Tuning a nanobody against a luciferase-like protein

The target was a luciferase-like domain-containing protein from Actinomycetes, and the sequence used may be just one domain of it. The site was a largely helical surface, flanked by loops, where hydrophobic and charged side chains sit close together. The binder was a 124-residue nanobody.

Target sequence: MAHCRVPWQNQAPLGPVSACPLSGRRLLNGLRVFPHTESGTIPTWVGVGGSPESVVRTARHGFALMLAIIGGDVARFAPFSELFGRALAEFGQPVRPVGVHAPGHVAATDEQAWEEFLPHLEKTMRKVSAERGFRPPTRAELMRDVAPGGALHVGSPETVARKIADSLRTLGATRFDLKYGMAGMAHAHVL

Starting nanobody: QVQLQESGGGLVQAGGSLRLSCAASGRTLGIDAMGWFRQAPGKEREFVAAVNILLGDTYYADSVKGRFTISRDNAKNTVFLQMNSLKPEDTAVYYCAGWLDSSGGPRSSLADYWGKGTQVTVSS

Residues are numbered sequentially along each chain, without an antibody numbering scheme. All structures here were computed, and every verdict on binding is a prediction from a modeled interface, not a measurement. A script chose the substitutions, applying each set to the best design so far, called the parent sequence.

At the start, the nanobody's CDR1 loop rested L29 against target L83, A87 and E90, and D32 against target P52. CDR2 supplied two leucines and a salt bridge, while CDR3 reached the target through L100.

1. The first design was L100A/G105S, both in CDR3. Binder L100 had packed against target E53, while G105 had no consistent contact. Incorporating the pair was predicted to reduce affinity sharply, and the model could no longer place the nanobody with confidence. Alanine may have been too short to reach E53, or serine may have restricted a loop that relied on glycine's flexibility. The two effects could not be separated.

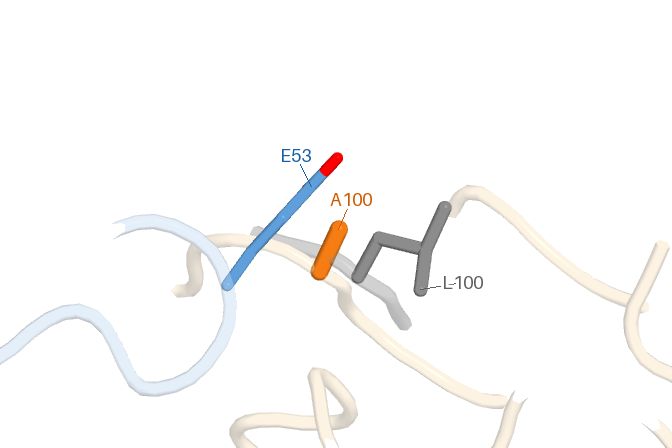
L100A beside target E53, with the old side chain in gray, the new one in orange and target residues in blue. The close-ups each come from a single predicted structure, whose polar contacts are dashed; the text counts only contacts that most of the models share.

2. R27F replaced a CDR1 arginine that sat near another positive charge, target R60. The variant was predicted to be a better binder than the parent sequence. The pose shifted, and the phenylalanine packed against target V56 and F91. The gain probably came from removing a repulsion while covering a hydrophobic patch with an aromatic ring. This design became the parent sequence.

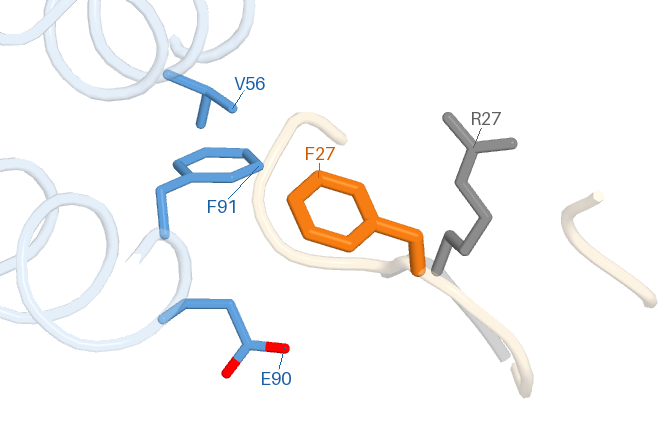
R27F with target V56, E90 and F91.

3. L55P altered a CDR2 leucine that lay against target R76 and F80. Relative to the parent sequence, predicted binding deteriorated severely, and no reliable pose emerged. Proline has less reach than leucine, lacks a backbone NH and restricts the backbone's angles, so it plausibly cost both the packing and the shape of the loop.

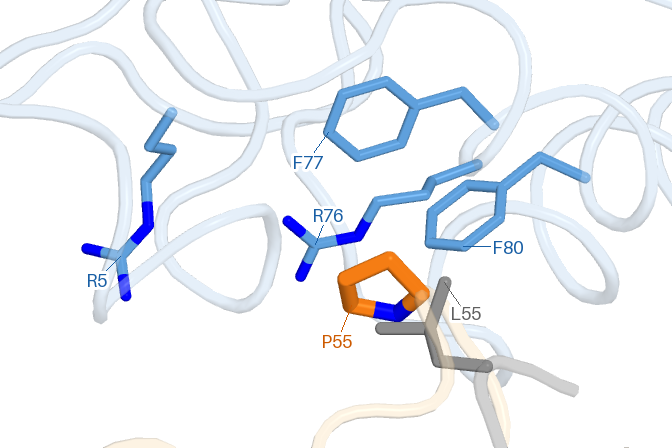
L55P with target R5, R76, F77 and F80.

4. Next came G30D/L54R/D57E/G105S. Binder G30 had grazed target P52, E53 and V56, and L54 had packed against P52, P79, F80 and L83. Binder D57 had formed a salt bridge with target R76, and G105 had brushed W8. The set was predicted to be highly detrimental to binding, leaving the nanobody without a convincing placement. Arginine in a hydrophobic pocket and aspartate near the acidic E53 were both plausible causes, though neither was tested alone.

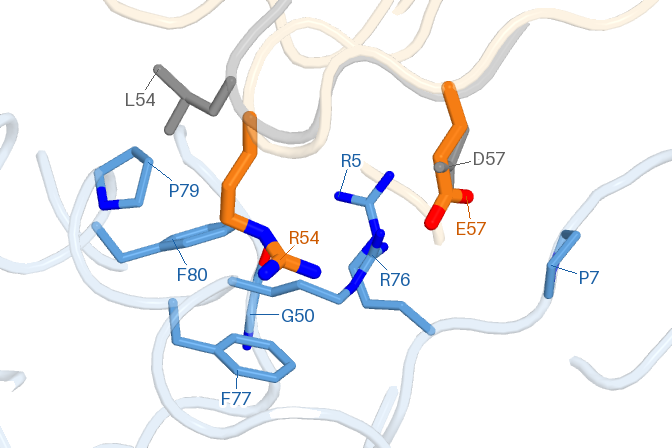
L54R and D57E laid onto the parent's pose, with target residues including R76, F77, P79 and F80.

5. I31Y/W99R changed a CDR1 isoleucine that only skimmed target P52 and a CDR3 tryptophan with no lasting target contact. Incorporating the two was expected to weaken binding greatly, and the complex could not be modeled confidently. Lost contacts explained little here. One or both residues may have supported the nanobody's own loops.

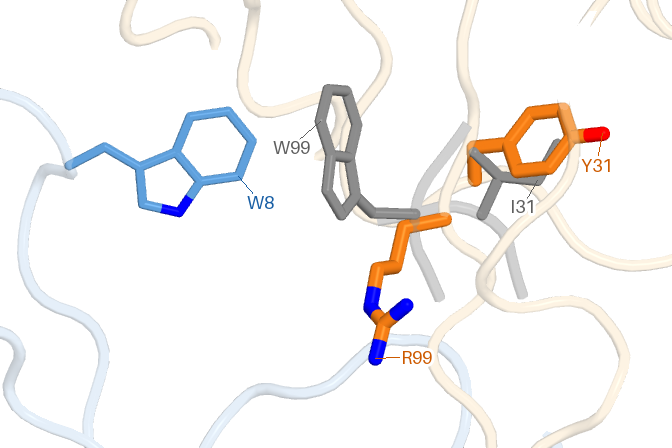
I31Y and W99R laid onto the parent's pose, near target W8.

6. Y59H exchanged a CDR2 tyrosine that rested on target W8 and Q9. In the prediction, the variant was about as good a binder as the parent sequence. Histidine kept the contact with W8 and lost the one with Q9, suggesting that a smaller flat ring sufficed here. The substitution was not carried forward.

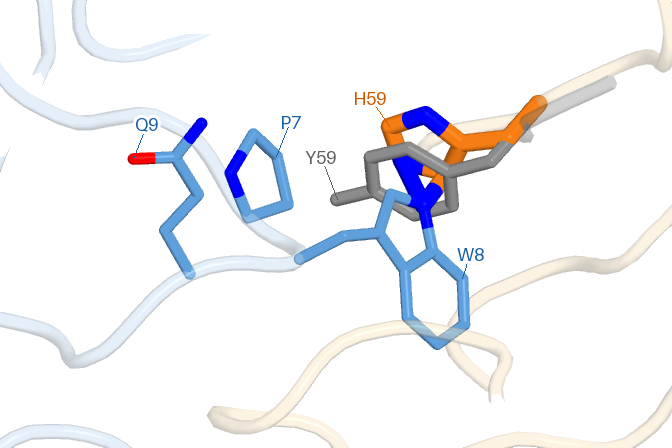
Y59H with target P7, W8 and Q9.

7. D57F/G104I replaced the CDR2 aspartate paired with target R76 and a CDR3 glycine that lightly touched target W8. Computed binding fell far below that of the parent sequence, with no dependable pose. Phenylalanine cannot form a salt bridge, which offered one explanation, but a branched isoleucine in place of glycine could also have strained CDR3.

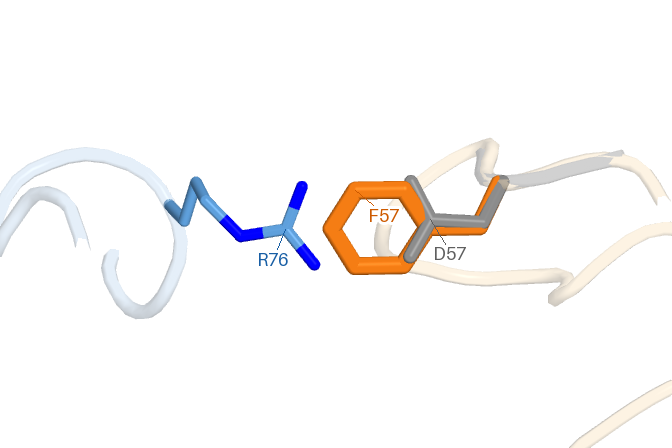
D57F laid onto the parent's pose, beside target R76.

8. A50D changed a small residue at the base of CDR2 that packed against target W8. Applied to this binder, it was predicted to be very damaging, and the model settled on no clear pose. A carboxylate in place of a methyl group probably put charge into a snug, nonpolar space, where it would lose water without gaining a partner.

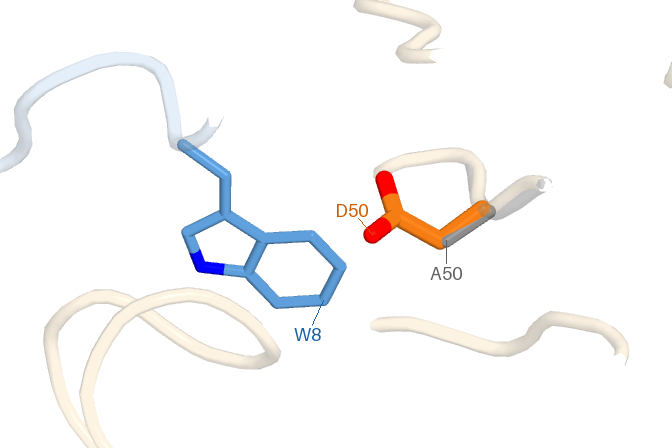
A50D laid onto the parent's pose, beside target W8.

9. F27R/G30A/N52D/P106F touched all three binding loops. Binder F27 had packed against target V56 and F91, G30 had grazed P52, E53 and V56, N52 had no regular contact, and P106 had leaned on W8. Incorporating the set was predicted to lower affinity steeply. In the shifted pose, binder R27 only brushed target E90 and A30 packed against E53 and V56, while D52 and F106 made no consistent contact. Undoing the gain of design 2 likely contributed, although the other substitutions may have added to the loss.

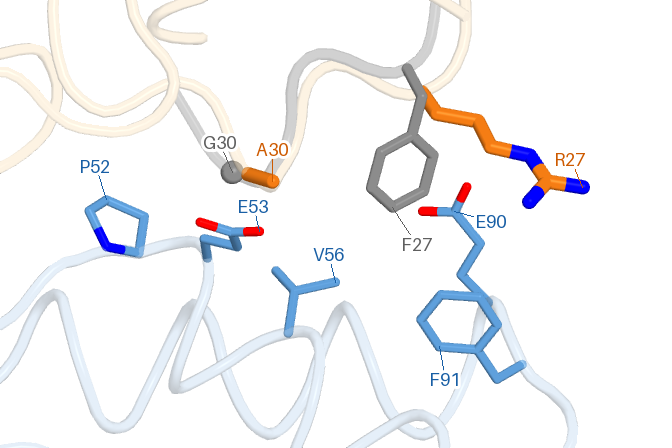
G30A and F27R with target P52, E53, V56, E90 and F91.

10. W99L changed only the CDR3 tryptophan, which had no stable contact with the target. The variant was predicted to be a worse binder than the parent sequence. Leucine made no stable contact either, but the pose moved and binder L29 lost its packing against target E90. The effect looked indirect, as though the large ring had helped position the loops, which would also fit design 5.

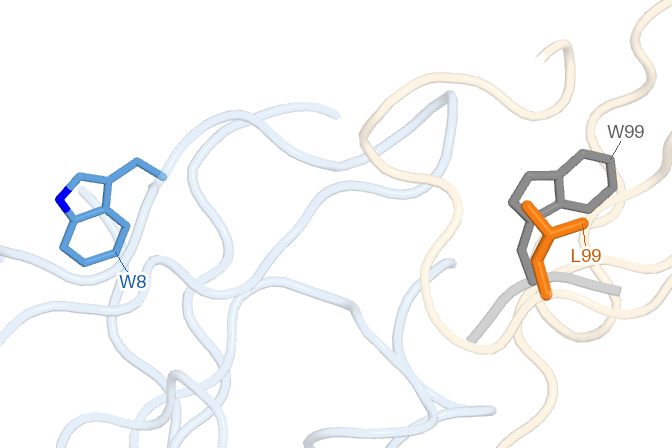
W99L with target W8.

11. L55P/Y59N altered two CDR2 residues, the leucine against target R76 and F80 and the tyrosine against W8 and Q9. Relative to the parent sequence, modeled binding dropped heavily, and the pose became uncertain. L55P had done as much by itself, so the result said little about asparagine at position 59.

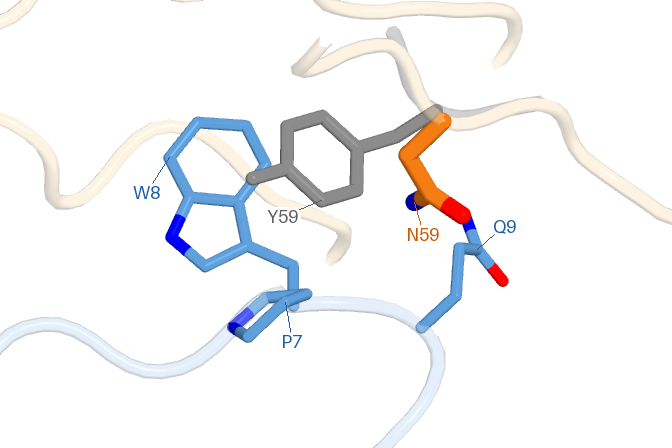
Y59N laid onto the parent's pose, with target P7, W8 and Q9.

12. F27Y/L100Y/S102L/P106F combined one CDR1 substitution with three in CDR3. Binder F27 had covered target V56 and F91, and L100 had packed against E53. Binder S102 and P106 had both rested on target W8, with S102 also making a backbone hydrogen bond to it. The combination was predicted to be strongly detrimental, and no trustworthy pose remained. Three larger side chains may have crowded CDR3 near W8, or the hydroxyl added at position 27 may have suited its hydrophobic patch poorly.

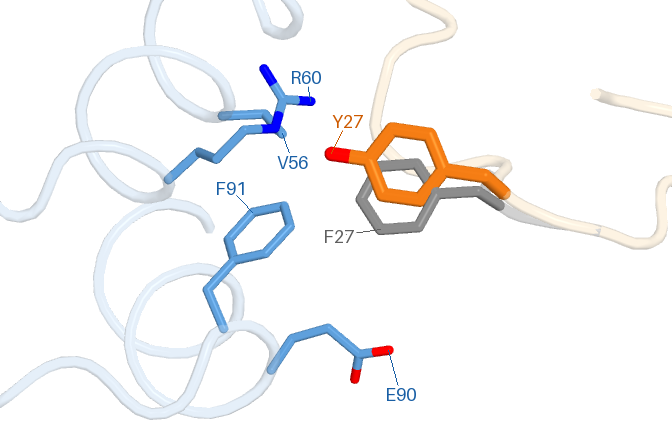
F27Y laid onto the parent's pose, with target V56, R60, E90 and F91.

13. G30A/L54Y changed the CDR1 glycine that grazed target P52, E53 and V56, and the CDR2 leucine set among target P52, P79, F80 and L83. Incorporating the pair was predicted to boost affinity. The pose shifted, alanine packed against E53, and tyrosine kept all of leucine's partners. The broader ring may have filled the pocket better, and alanine may have steadied CDR1, but neither could be credited alone. This design became the parent sequence.

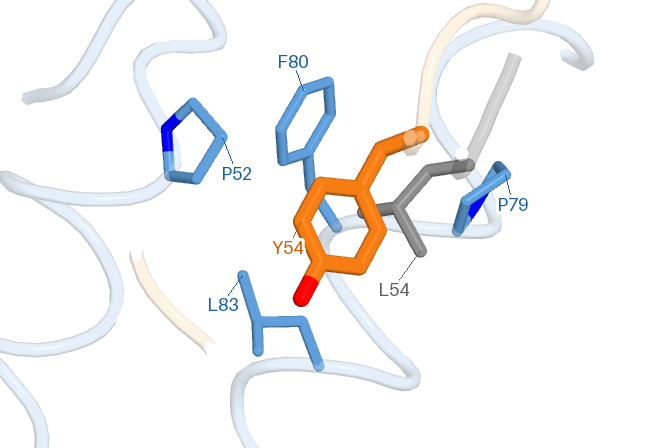
L54Y with target P52, P79, F80 and L83.

14. In L55W/L100K/P106F/L110G, binder L55 had packed against target R76 and F80. Of the CDR3 residues, L100 by now only brushed target E53, while P106 and L110 had no persistent contact. The variant was predicted to bind better than the parent sequence. With another shift in pose, the tryptophan spread across target G50, R76, F77 and F80. Lysine still only brushed E53, despite their opposite charges, and F106 and G110 formed no lasting contacts. The large indole ring, well suited to aromatic and arginine neighbors, was the likeliest contributor, though it was not isolated. All four substitutions were carried forward.

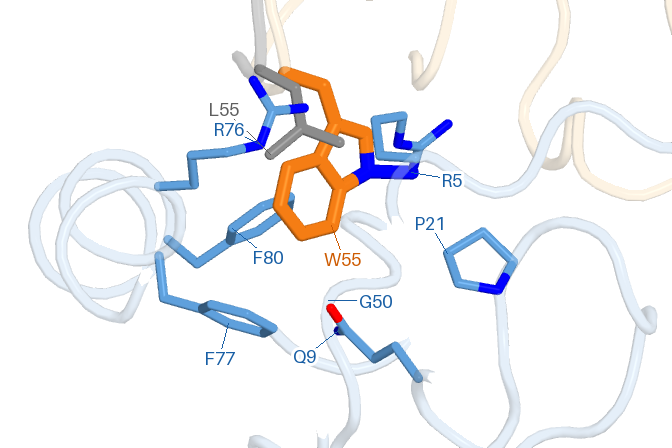
L55W with target residues including G50, R76, F77 and F80.

15. W55P replaced the tryptophan lying across target G50, R76, F77 and F80. Predicted binding deteriorated drastically relative to the parent sequence, and the nanobody had no credible placement. As in design 3, proline probably offered too little surface and too rigid a backbone for this part of CDR2.

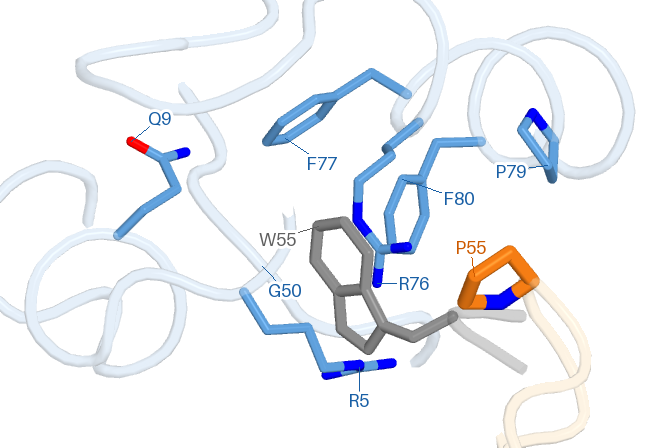
W55P with target residues including G50, R76, F77 and F80.

16. Y54F/S102Y altered the CDR2 tyrosine among target P52, P79, F80 and L83, and a CDR3 serine that just reached target R5. The pair was predicted to be very harmful to binding, yielding no well-defined pose. Leucine had served at position 54 without a hydroxyl, so the bulky residue at 102 was perhaps the stronger suspect, echoing design 12. A role for the hydroxyl could not be excluded.

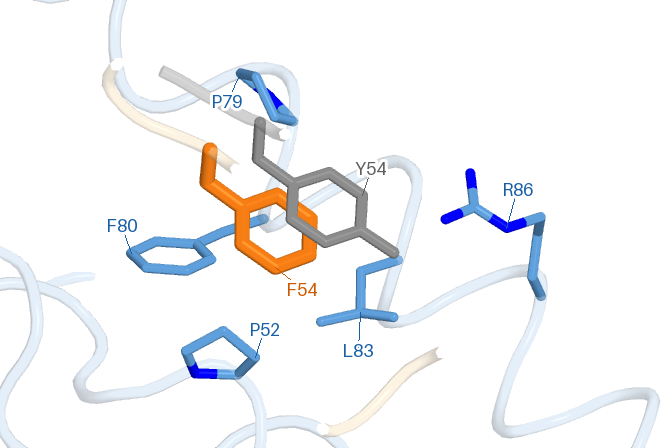
Y54F with target P52, P79, F80, L83 and R86.

17. L29Y/I31P/Y54H/G105P again spanned all three loops. Binder L29 had packed against target L83, R86 and A87, and Y54 against P52, P79, F80 and L83. Binder I31 and G105 had only skimmed target P52 and M1, respectively. Incorporating the set was expected to cut affinity sharply, and the model found no secure pose. Two prolines may have distorted the loops, while the larger Y29 and more polar H54 could each have upset hydrophobic packing.

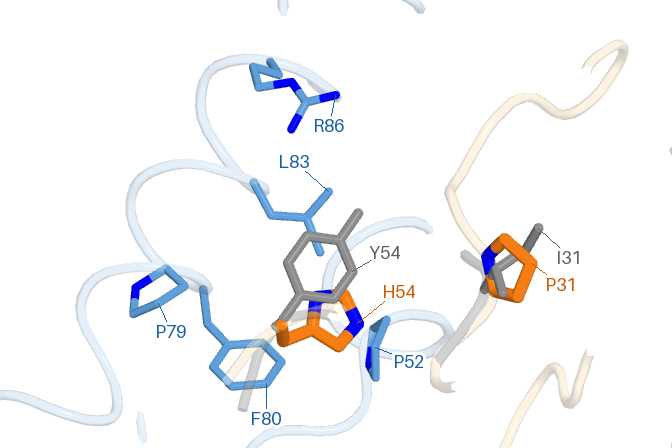
Y54H and I31P laid onto the parent's pose, with target P52, P79, F80, L83 and R86.

The best design overall was design 14, which differed from the start by R27F/G30A/L54Y/L55W/L100K/P106F/L110G. It was predicted to bind far better than the starting nanobody, with moderate confidence in the modeled interface.

Final nanobody: QVQLQESGGGLVQAGGSLRLSCAASGFTLAIDAMGWFRQAPGKEREFVAAVNIYWGDTYYADSVKGRFTISRDNAKNTVFLQMNSLKPEDTAVYYCAGWKDSSGGFRSSGADYWGKGTQVTVSS

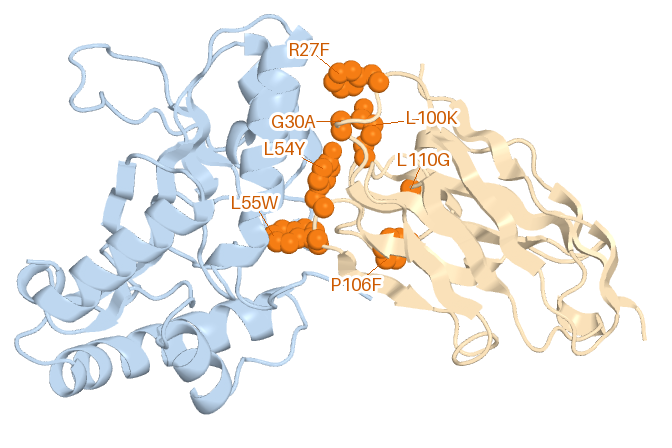
The whole final complex, with the target in pale blue, the binder in pale orange and side chains that differ from the start as orange spheres.

For this target, the predictions favored hydrophobic packing from CDR1 and CDR2. The clearest preference was for phenylalanine over arginine at binder position 27, against target V56, E90 and F91. Beside it, binder L29 covered target L83, R86 and A87. The best model placed tyrosine at binder position 54, among target P52, P79, F80 and L83, and tryptophan at 55, over G50, R76, F77 and F80, although both arrived with other substitutions. Around this core, binder D57 formed a salt bridge with target R76, binder N52 hydrogen-bonded to target R5, and binder D32 rested on target P52. None of those three was varied alone.

The predictions argued against proline at binder position 55, aspartate at 50, and replacing W99 with leucine, even though that tryptophan had no steady hold on the target. With less certainty, they disfavored charge at 54 and bulk at 102. Overall, they favored broad aromatic side chains on the target's hydrophobic patches, an acidic partner for its R76, and keeping the residues that appeared to hold the binding loops in shape.